# Reading the interface of a minibinder against ribonuclease VapC

We begin with a 65-residue minibinder that lays two helices across a largely helical face of its target, ribonuclease VapC from Acetobacteraceae.

The target sequence: MFDTNTVSDIISGIEMVLRRVETLNPATCRISAVTAGEIAYGLARRPDATRLHRLTAAVMERLEVLPWDQAAAARYGLLRADQERQGRSLGALDMMIAAHALATGATLFTNDKAFQGVPDLRLVDARAV

The starting design: SARENRRYMIAVLAELMSLLEELIAAGNGDGEADRRERRALEGLYRKFEIRYKKFVKEEEEAEEQ

The two are predicted to dock like this:
């Protein structure tokens, strides 16, 4: 599962991210519907960037968008309560993405260290070799 | 299977490269921003092309076995 920054890095052609992604099984090229919403927001802020819209759409066609369902919601409730007990400040959207990865058994590809505090979440740094 | 994944990547990269060729051709503005965007698109095209050629070579080697 890719986070929003990893998808953006693919679209921007970040070499280390491309090297990591090209070795993956296509079935692991998935994103949360939350990530899809963040990408849609980024495009909506730049309505005149026609080429960015077309390139983003083409990349998005190769990604499976996983729906935010009851399993993700249940895992989010547990994660949020646990994070609050620990005094952690993971942002709401990132917490939803982390919960979605946990609910689906997916590894989360991210360069954001804030996810390291999420128990049982498997992480890969998309910019690390 | 690894062969199916490689063939999928060849197809995806070919489609993305074709789109980039179209976007590069459509971007004929003369401004500095237009030139910067064209160079960025050309750079991305070359990165995808390197990977495309790598996967095609791997597919050809697999067929020789």
């Amino acid at each position: 599962m890719f986070d929003t920054n990893t998808v953006s890095d693919i679209i921007s052609g970040i070499e280390m991210v491309l090297r990591r992604v090209e070795t993956l099984n296509p079935a692991t090229c998935r994103i949360s519907a939350v990530t899809a919403g963040e990408i849609a927001y980024g495009l909506a802020r730049r309505p005149d960037a026609t080429r960015l819209h077309r390139l983003t759409a083409a990349v998005m066609e190769r990604l499976e968008v996983l729906p935010w369902d009851q399993a993700a919601a249940a895992r989010y409730g547990l994660l949020r309560a646990d994070q609050e007990r620990q005094g952690r400040s993971l942002g709401a959207l990132d917490m939803m993405i982390a919960a979605h990865a946990l609910a689906t058994g997916a590894t989360l590809f991210t360069n954001d260290k804030a996810f390291q505090g999420v128990p049982d979440l498997r992480l890969v740094d998309a910019r690390a070799v | 299977s690894a062969r199916e994944n490689r063939r999928y990547m060849i197809a995806v990269l070919a489609e993305l490269m074709s789109l980039l060729e179209e976007l590069i051709a459509a971007g004929n503005g003369d401004g500095e921003a237009d030139r910067r965007e064209r160079r960025a698109l050309e750079g991305l095209y070359r990165k995808f092309e390197i990977r495309y050629k790598k996967f095609v070579k791997e597919e050809e080697e697999a067929e020789e076995q």

Every structure and outcome here is computed, and only experiments could confirm them.

Along the binder's first helix, Asn5 and Tyr8 rest on target Pro26, while a row of leucines covers target Arg51, Arg54, Leu55 and Ala58. Binder Glu15 and Glu22 form salt bridges with target Arg62 and Arg54, respectively. The second helix runs from target Arg51, past Gly13 and Leu18, to the target's acidic Glu15 and Glu22. Several residue names occur in both chains, so watch which side we are on.

We compare each variant with the incumbent, the best design so far.

## Round 1: Lys47 to Val

We score binder Lys47 to Val. Predicted verdict: a large loss.

This second-helix lysine hydrogen-bonds to the backbone of target Gly13 and lies against target Gly13 and Leu18. Valine is short, has no side-chain donor and suits helices less well. Any of these could matter, but the variant cannot be placed reliably. We keep lysine.

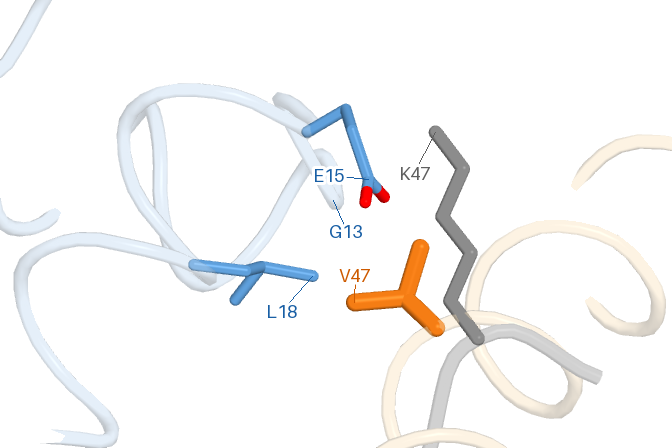
Lys47 to Val, overlaid on the incumbent's pose, with the old side chain gray, the new one orange, and target Gly13, Glu15 and Leu18 blue. In every panel, a dashed line is a polar contact in that particular model; the text counts only contacts that most of the models share.

## Round 2: Leu44 to Ala

If we changed binder Leu44 to Ala, predicted binding would probably be severely compromised.

From the second helix, Leu44 makes a hydrophobic contact with target Leu55. Alanine's methyl group presumably leaves that space underfilled, although we have no dependable pose to check. Leucine stays.

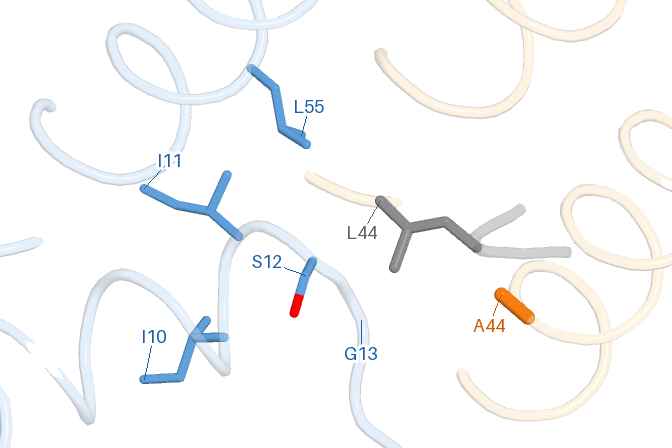
Leu44 to Ala, with target Ile10, Ile11, Ser12, Gly13 and Leu55.

## Round 3: Arg51 to Glu

In the presence of binder Arg51 to Glu, modelled binding appears greatly diminished.

This second-helix arginine forms salt bridges with target Glu15 and Glu22 and leans on target Leu18. The variant's placement is uncertain, but putting an acid among acids would be expected to turn attraction into repulsion. We retain arginine.

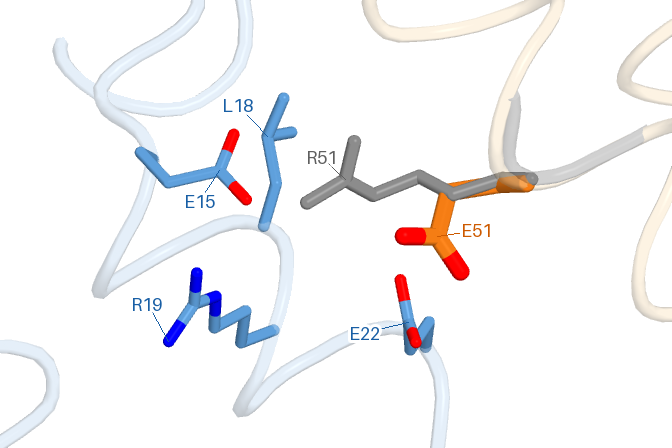
Arg51 to Glu, overlaid on the incumbent's pose beside target Glu15, Leu18, Arg19 and Glu22.

## Round 4: Asn5 to Ile

We score binder Asn5 to Ile. Computed verdict: a loss.

Asn5 sits early in the first helix, against target Pro26. A branched, nonpolar side chain may fit poorly at this end of the interface, though without a trustworthy pose that is a guess. Asparagine remains.

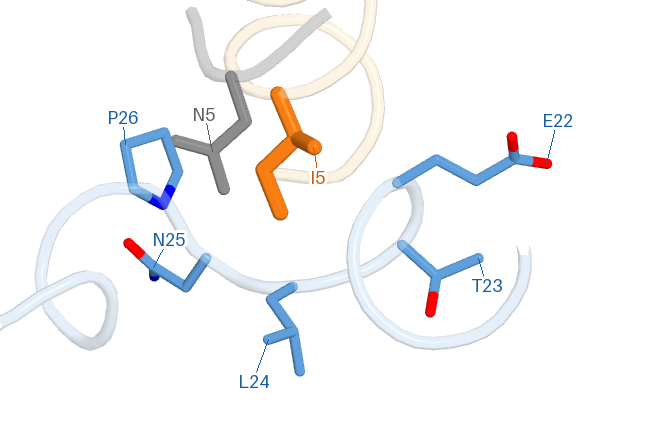
Asn5 to Ile, with the target stretch from Glu22 to Pro26.

## Round 5: Phe55 to Tyr

Were we to change binder Phe55 to Tyr, binding would be expected to suffer badly.

Late in the second helix, Phe55 lies against target Glu22. Tyrosine adds only a hydroxyl, yet the complex no longer settles into a credible arrangement. Perhaps the extra length or polarity is hard to accommodate. The incumbent stands.

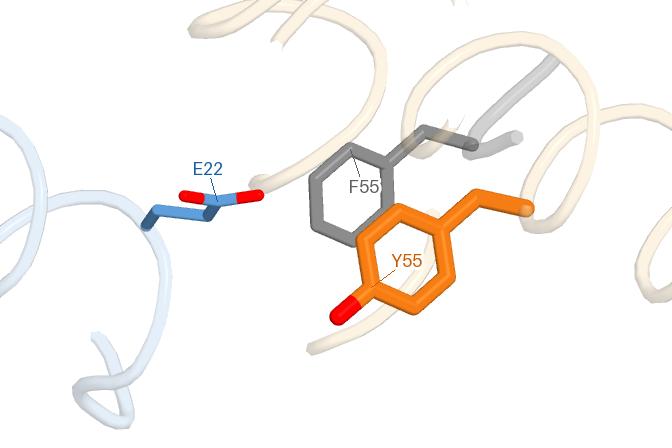
Phe55 to Tyr, beside target Glu22.

## Round 6: Leu44 to Ile

With binder Leu44 to Ile in place, predicted binding appears diminished.

Isoleucine still touches target Leu55 and also reaches target Ser12. Elsewhere, binder Asp34 gains a salt bridge to target Arg51, binder Leu16 meets target Val59, and binder Asn5 trades target Pro26 for a hydrogen bond to the target's Leu24 backbone. But binder Lys47 loses its hydrogen bond to target Gly13 and its contact with target Leu18.

Branching nearer the backbone seems to shift the fit at a net cost, so we keep leucine.

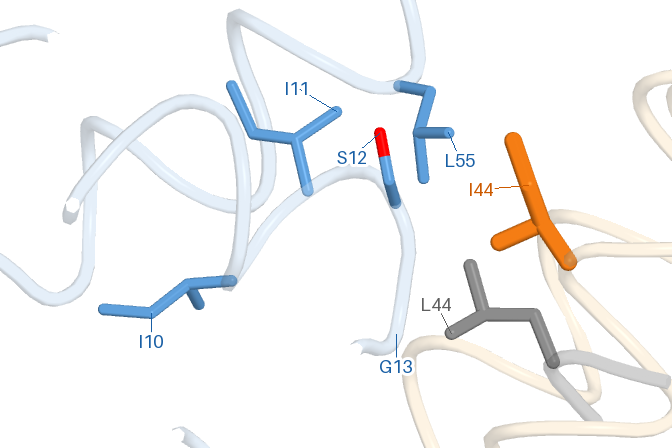
Leu44 to Ile, with target Ile10 through Gly13 and Leu55.

## Round 7: Glu22 to Asp

We score binder Glu22 to Asp. The predicted verdict is a loss.

This first-helix glutamate pairs with target Arg54. Aspartate has the same charge on a chain one carbon shorter, so reach may be the problem, as may its weaker preference for helices. The variant's geometry is too uncertain to tell. Glutamate stays.

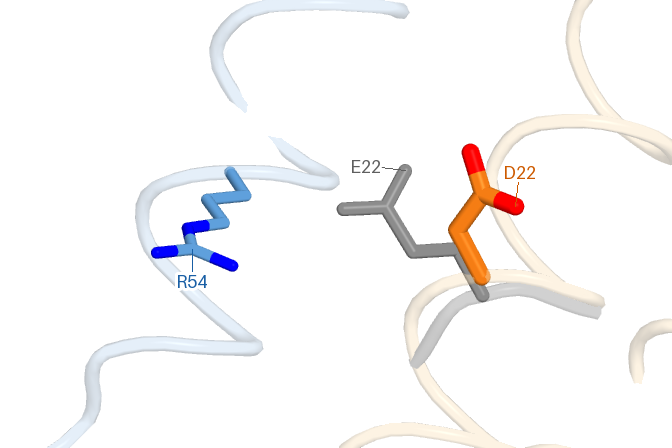
Binder Glu22 to Asp, beside target Arg54.

## Round 8: Asn5 to Gly

If we changed binder Asn5 to Gly, computed binding would probably be much weaker.

Glycine removes the side chain that meets target Pro26, and no reliable pose emerges. Its flexibility could also fray the start of the helix. Our incumbent is still the starting design.

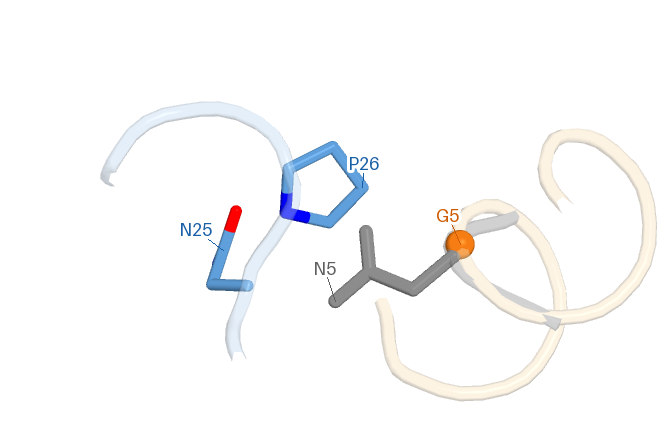
Asn5 to Gly, overlaid on the incumbent's pose near target Asn25 and Pro26.

## Round 9: Leu13 to Tyr

In the presence of binder Leu13 to Tyr, modelled binding appears enhanced.

Leu13, in the first helix, has no consistent partner on the target. Tyrosine reaches target Glu22, lying against it and forming a hydrogen bond. Binder Asn5 and Met9 now engage that same residue, and binder Leu44 picks up target Ser12, while some first-helix packing on target Pro26, Arg54 and Ala58 drops away.

A long ring tipped with a donor plausibly suits a glutamate, serving both its carbon chain and its carboxylate. We carry Tyr13 forward.

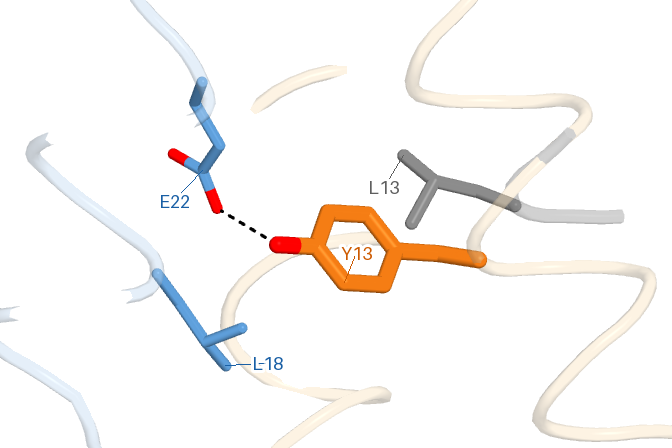
Leu13 to Tyr, with target Leu18 and Glu22.

## Round 10: Phe55 to Leu

We score binder Phe55 to Leu on the new incumbent. Predicted verdict: neutral.

Leucine keeps the contact with target Glu22, suggesting that a ring is unnecessary here. Binder Asn5 gains contacts with target Leu24 and Pro26, and binder Tyr8 hydrogen-bonds to the backbone of target Arg62, but binder Leu44 leaves target Leu55. The substitution is not carried into the next round.

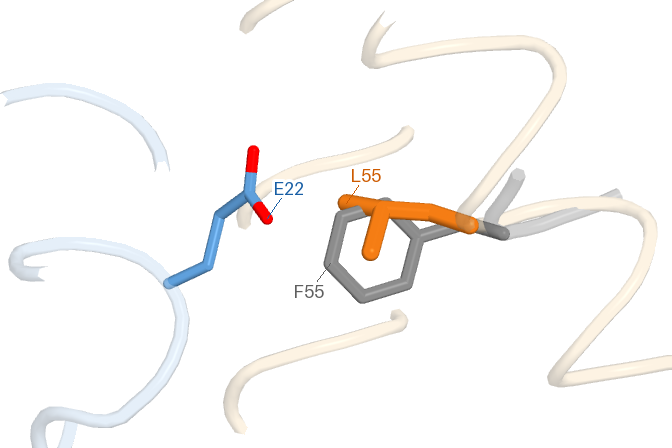
Phe55 to Leu, beside target Glu22.

## Round 11: Asn5 to Arg

If we changed binder Asn5 to Arg, predicted binding would probably be much the same.

In the incumbent, Asn5 hydrogen-bonds to the backbone of target Glu22. Arginine only grazes target Glu22, Thr23 and Leu24, so that bond seems to contribute little. We stay with asparagine.

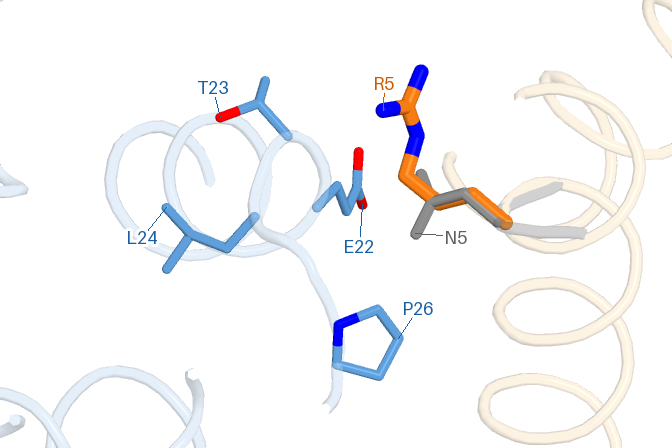
Asn5 to Arg, with target Glu22, Thr23, Leu24 and Pro26.

## Round 12: Arg51 to Tyr

With binder Arg51 to Tyr, computed binding appears sharply diminished.

The incumbent's arginine forms a salt bridge with target Glu22 while lying against the similarly charged target Arg19. Tyrosine would remove the repulsion, but the salt bridge too. We get no convincing pose, and infer that the attraction is worth more. Arginine stays.

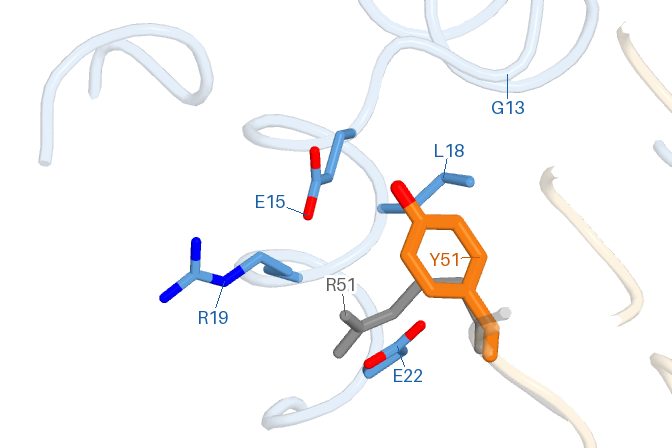
Arg51 to Tyr, overlaid on the incumbent's pose with target Gly13, Glu15, Leu18, Arg19 and Glu22.

## Round 13: Arg51 to Glu

We score binder Arg51 to Glu, now alongside binder Tyr13. Computed verdict: a large loss.

In principle, glutamate could pair with target Arg19. It also forfeits the salt bridge to target Glu22, and again the binder cannot be positioned with confidence. The target's acids apparently set this patch's preference, and the incumbent holds.

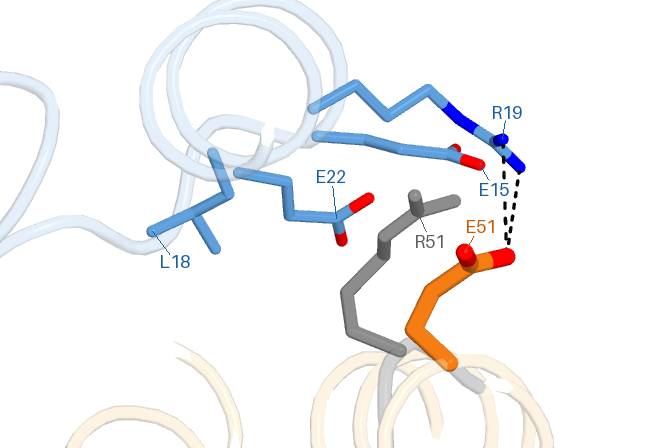
Arg51 to Glu, with target Glu15, Leu18, Arg19 and Glu22.

## Round 14: Met9 to Tyr

Were we to change binder Met9 to Tyr, binding would be expected to improve.

Met9 lies one helical turn from binder Tyr13 and touches target Glu22. Tyrosine preserves that contact and adds a hydrogen bond to the backbone of target Val21, while binder Arg51 recovers its salt bridge to target Glu15. The benefit could come from the broad, rigid ring or from these polar contacts. Tyr9 joins the incumbent.

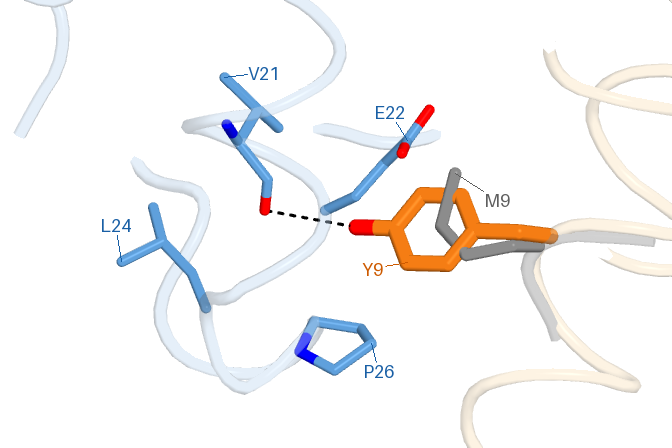
Met9 to Tyr, with target Val21, Glu22, Leu24 and Pro26.

## Round 15: Phe55 to Leu

In the presence of binder Phe55 to Leu, now with both added tyrosines, predicted binding appears enhanced.

Leucine touches target Glu22, as phenylalanine does, so the differences lie elsewhere. Binder Tyr9 settles against target Val21 and adds a hydrogen bond to the backbone of target Leu24. Binder Asn5 gives up its bond to target Glu22 and returns to target Pro26.

The smaller side chain may give Tyr9 room, which would explain why this substitution is neutral alongside binder Met9. We carry the leucine forward.

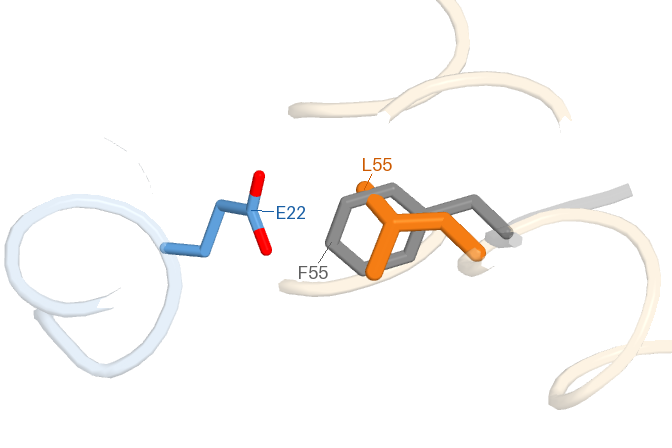
Phe55 to Leu, shown with target Glu22.

## Round 16: Asn5 to His

We score binder Asn5 to His. The computed verdict is neutral.

Histidine keeps asparagine's contact with target Pro26 and extends to target Asn25. A little extra contact at this end of the interface apparently buys nothing, so asparagine remains.

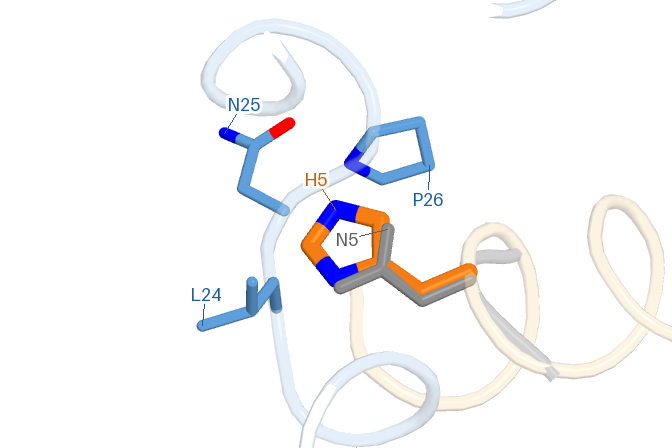
Asn5 to His, with target Leu24, Asn25 and Pro26.

## Round 17: Tyr9 to Phe

If we changed binder Tyr9 to Phe, modelled binding would probably be essentially untouched.

Removing the hydroxyl removes the hydrogen bonds to the backbones of target Val21 and Leu24, but the ring still lies against target Val21, Glu22 and Pro26. This points to ring packing as the main contribution. The hydrogen bonds may merely repay the cost of taking the hydroxyl out of water. We keep tyrosine.

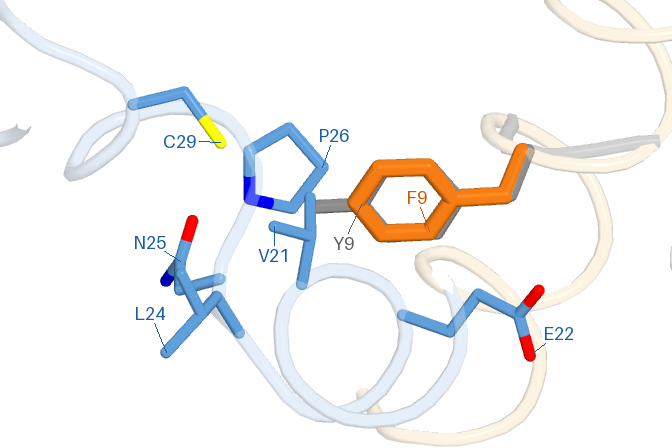
Tyr9 to Phe, with target Val21, Glu22, Leu24, Asn25, Pro26 and Cys29.

## Round 18: Asn28 to Gln

With binder Asn28 to Gln, predicted binding appears unaffected.

Asn28 sits in the loop between the helices and only brushes target Arg51. Glutamine makes no lasting contact, and there is presumably little to lose here. The incumbent is unchanged.

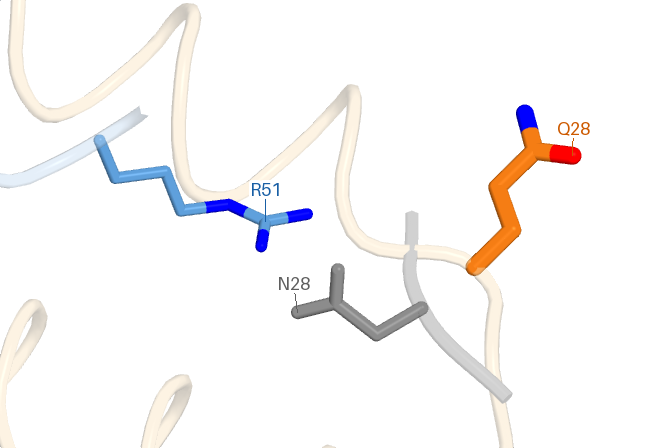
Asn28 to Gln, with target Arg51.

## The overall best design

The top-ranked design combines binder Leu13 to Tyr, Met9 to Tyr and Phe55 to Leu. It is predicted to bind far better than the start, and its interface is modelled with confidence.

Its sequence: SARENRRYYIAVYAELMSLLEELIAAGNGDGEADRRERRALEGLYRKFEIRYKKLVKEEEEAEEQ

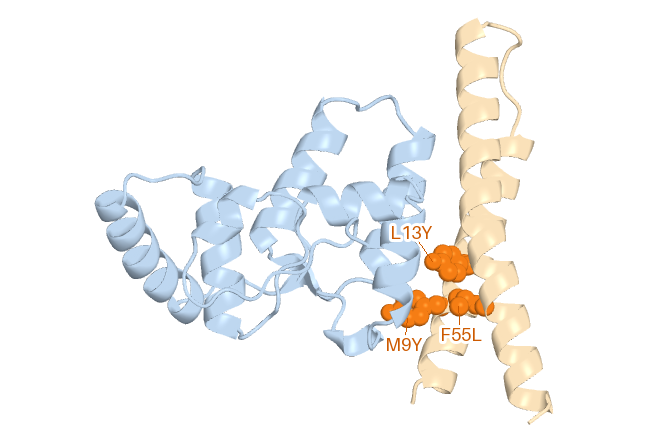
The whole final complex, with the target pale blue, the binder pale orange, and side chains that differ from the start as orange spheres.

## What this target wants from a binder

The predictions favor surrounding target Glu22 from both helices. That means a tyrosine at binder position 13 to pack and hydrogen-bond, and an aromatic ring at position 9, where tyrosine and phenylalanine fare alike. With binder Tyr9 present, leucine is preferred to phenylalanine at position 55. Arginine at binder position 51 completes the group by pairing with target Glu15 and Glu22.

Further along, they favor leucine at binder position 44 against target Leu55, lysine at 47 beside target Gly13, and a full-length glutamate at 22 facing target Arg54. Binder Glu15 and Glu37 also pair with target arginines, and binder Leu19, Leu23 and Phe48 supply packing, though no substitution tests them.

The predictions argue against replacing binder Arg51 with glutamate or tyrosine, shortening the side chains at binder positions 22, 44 or 47, and using isoleucine at 44 or tyrosine at 55. Binder position 5 accepts asparagine, arginine or histidine in the later designs, whereas isoleucine and especially glycine fare poorly in the starting one. Each preference depends on its surroundings, so a neutral substitution can deserve another look once a neighbor changes.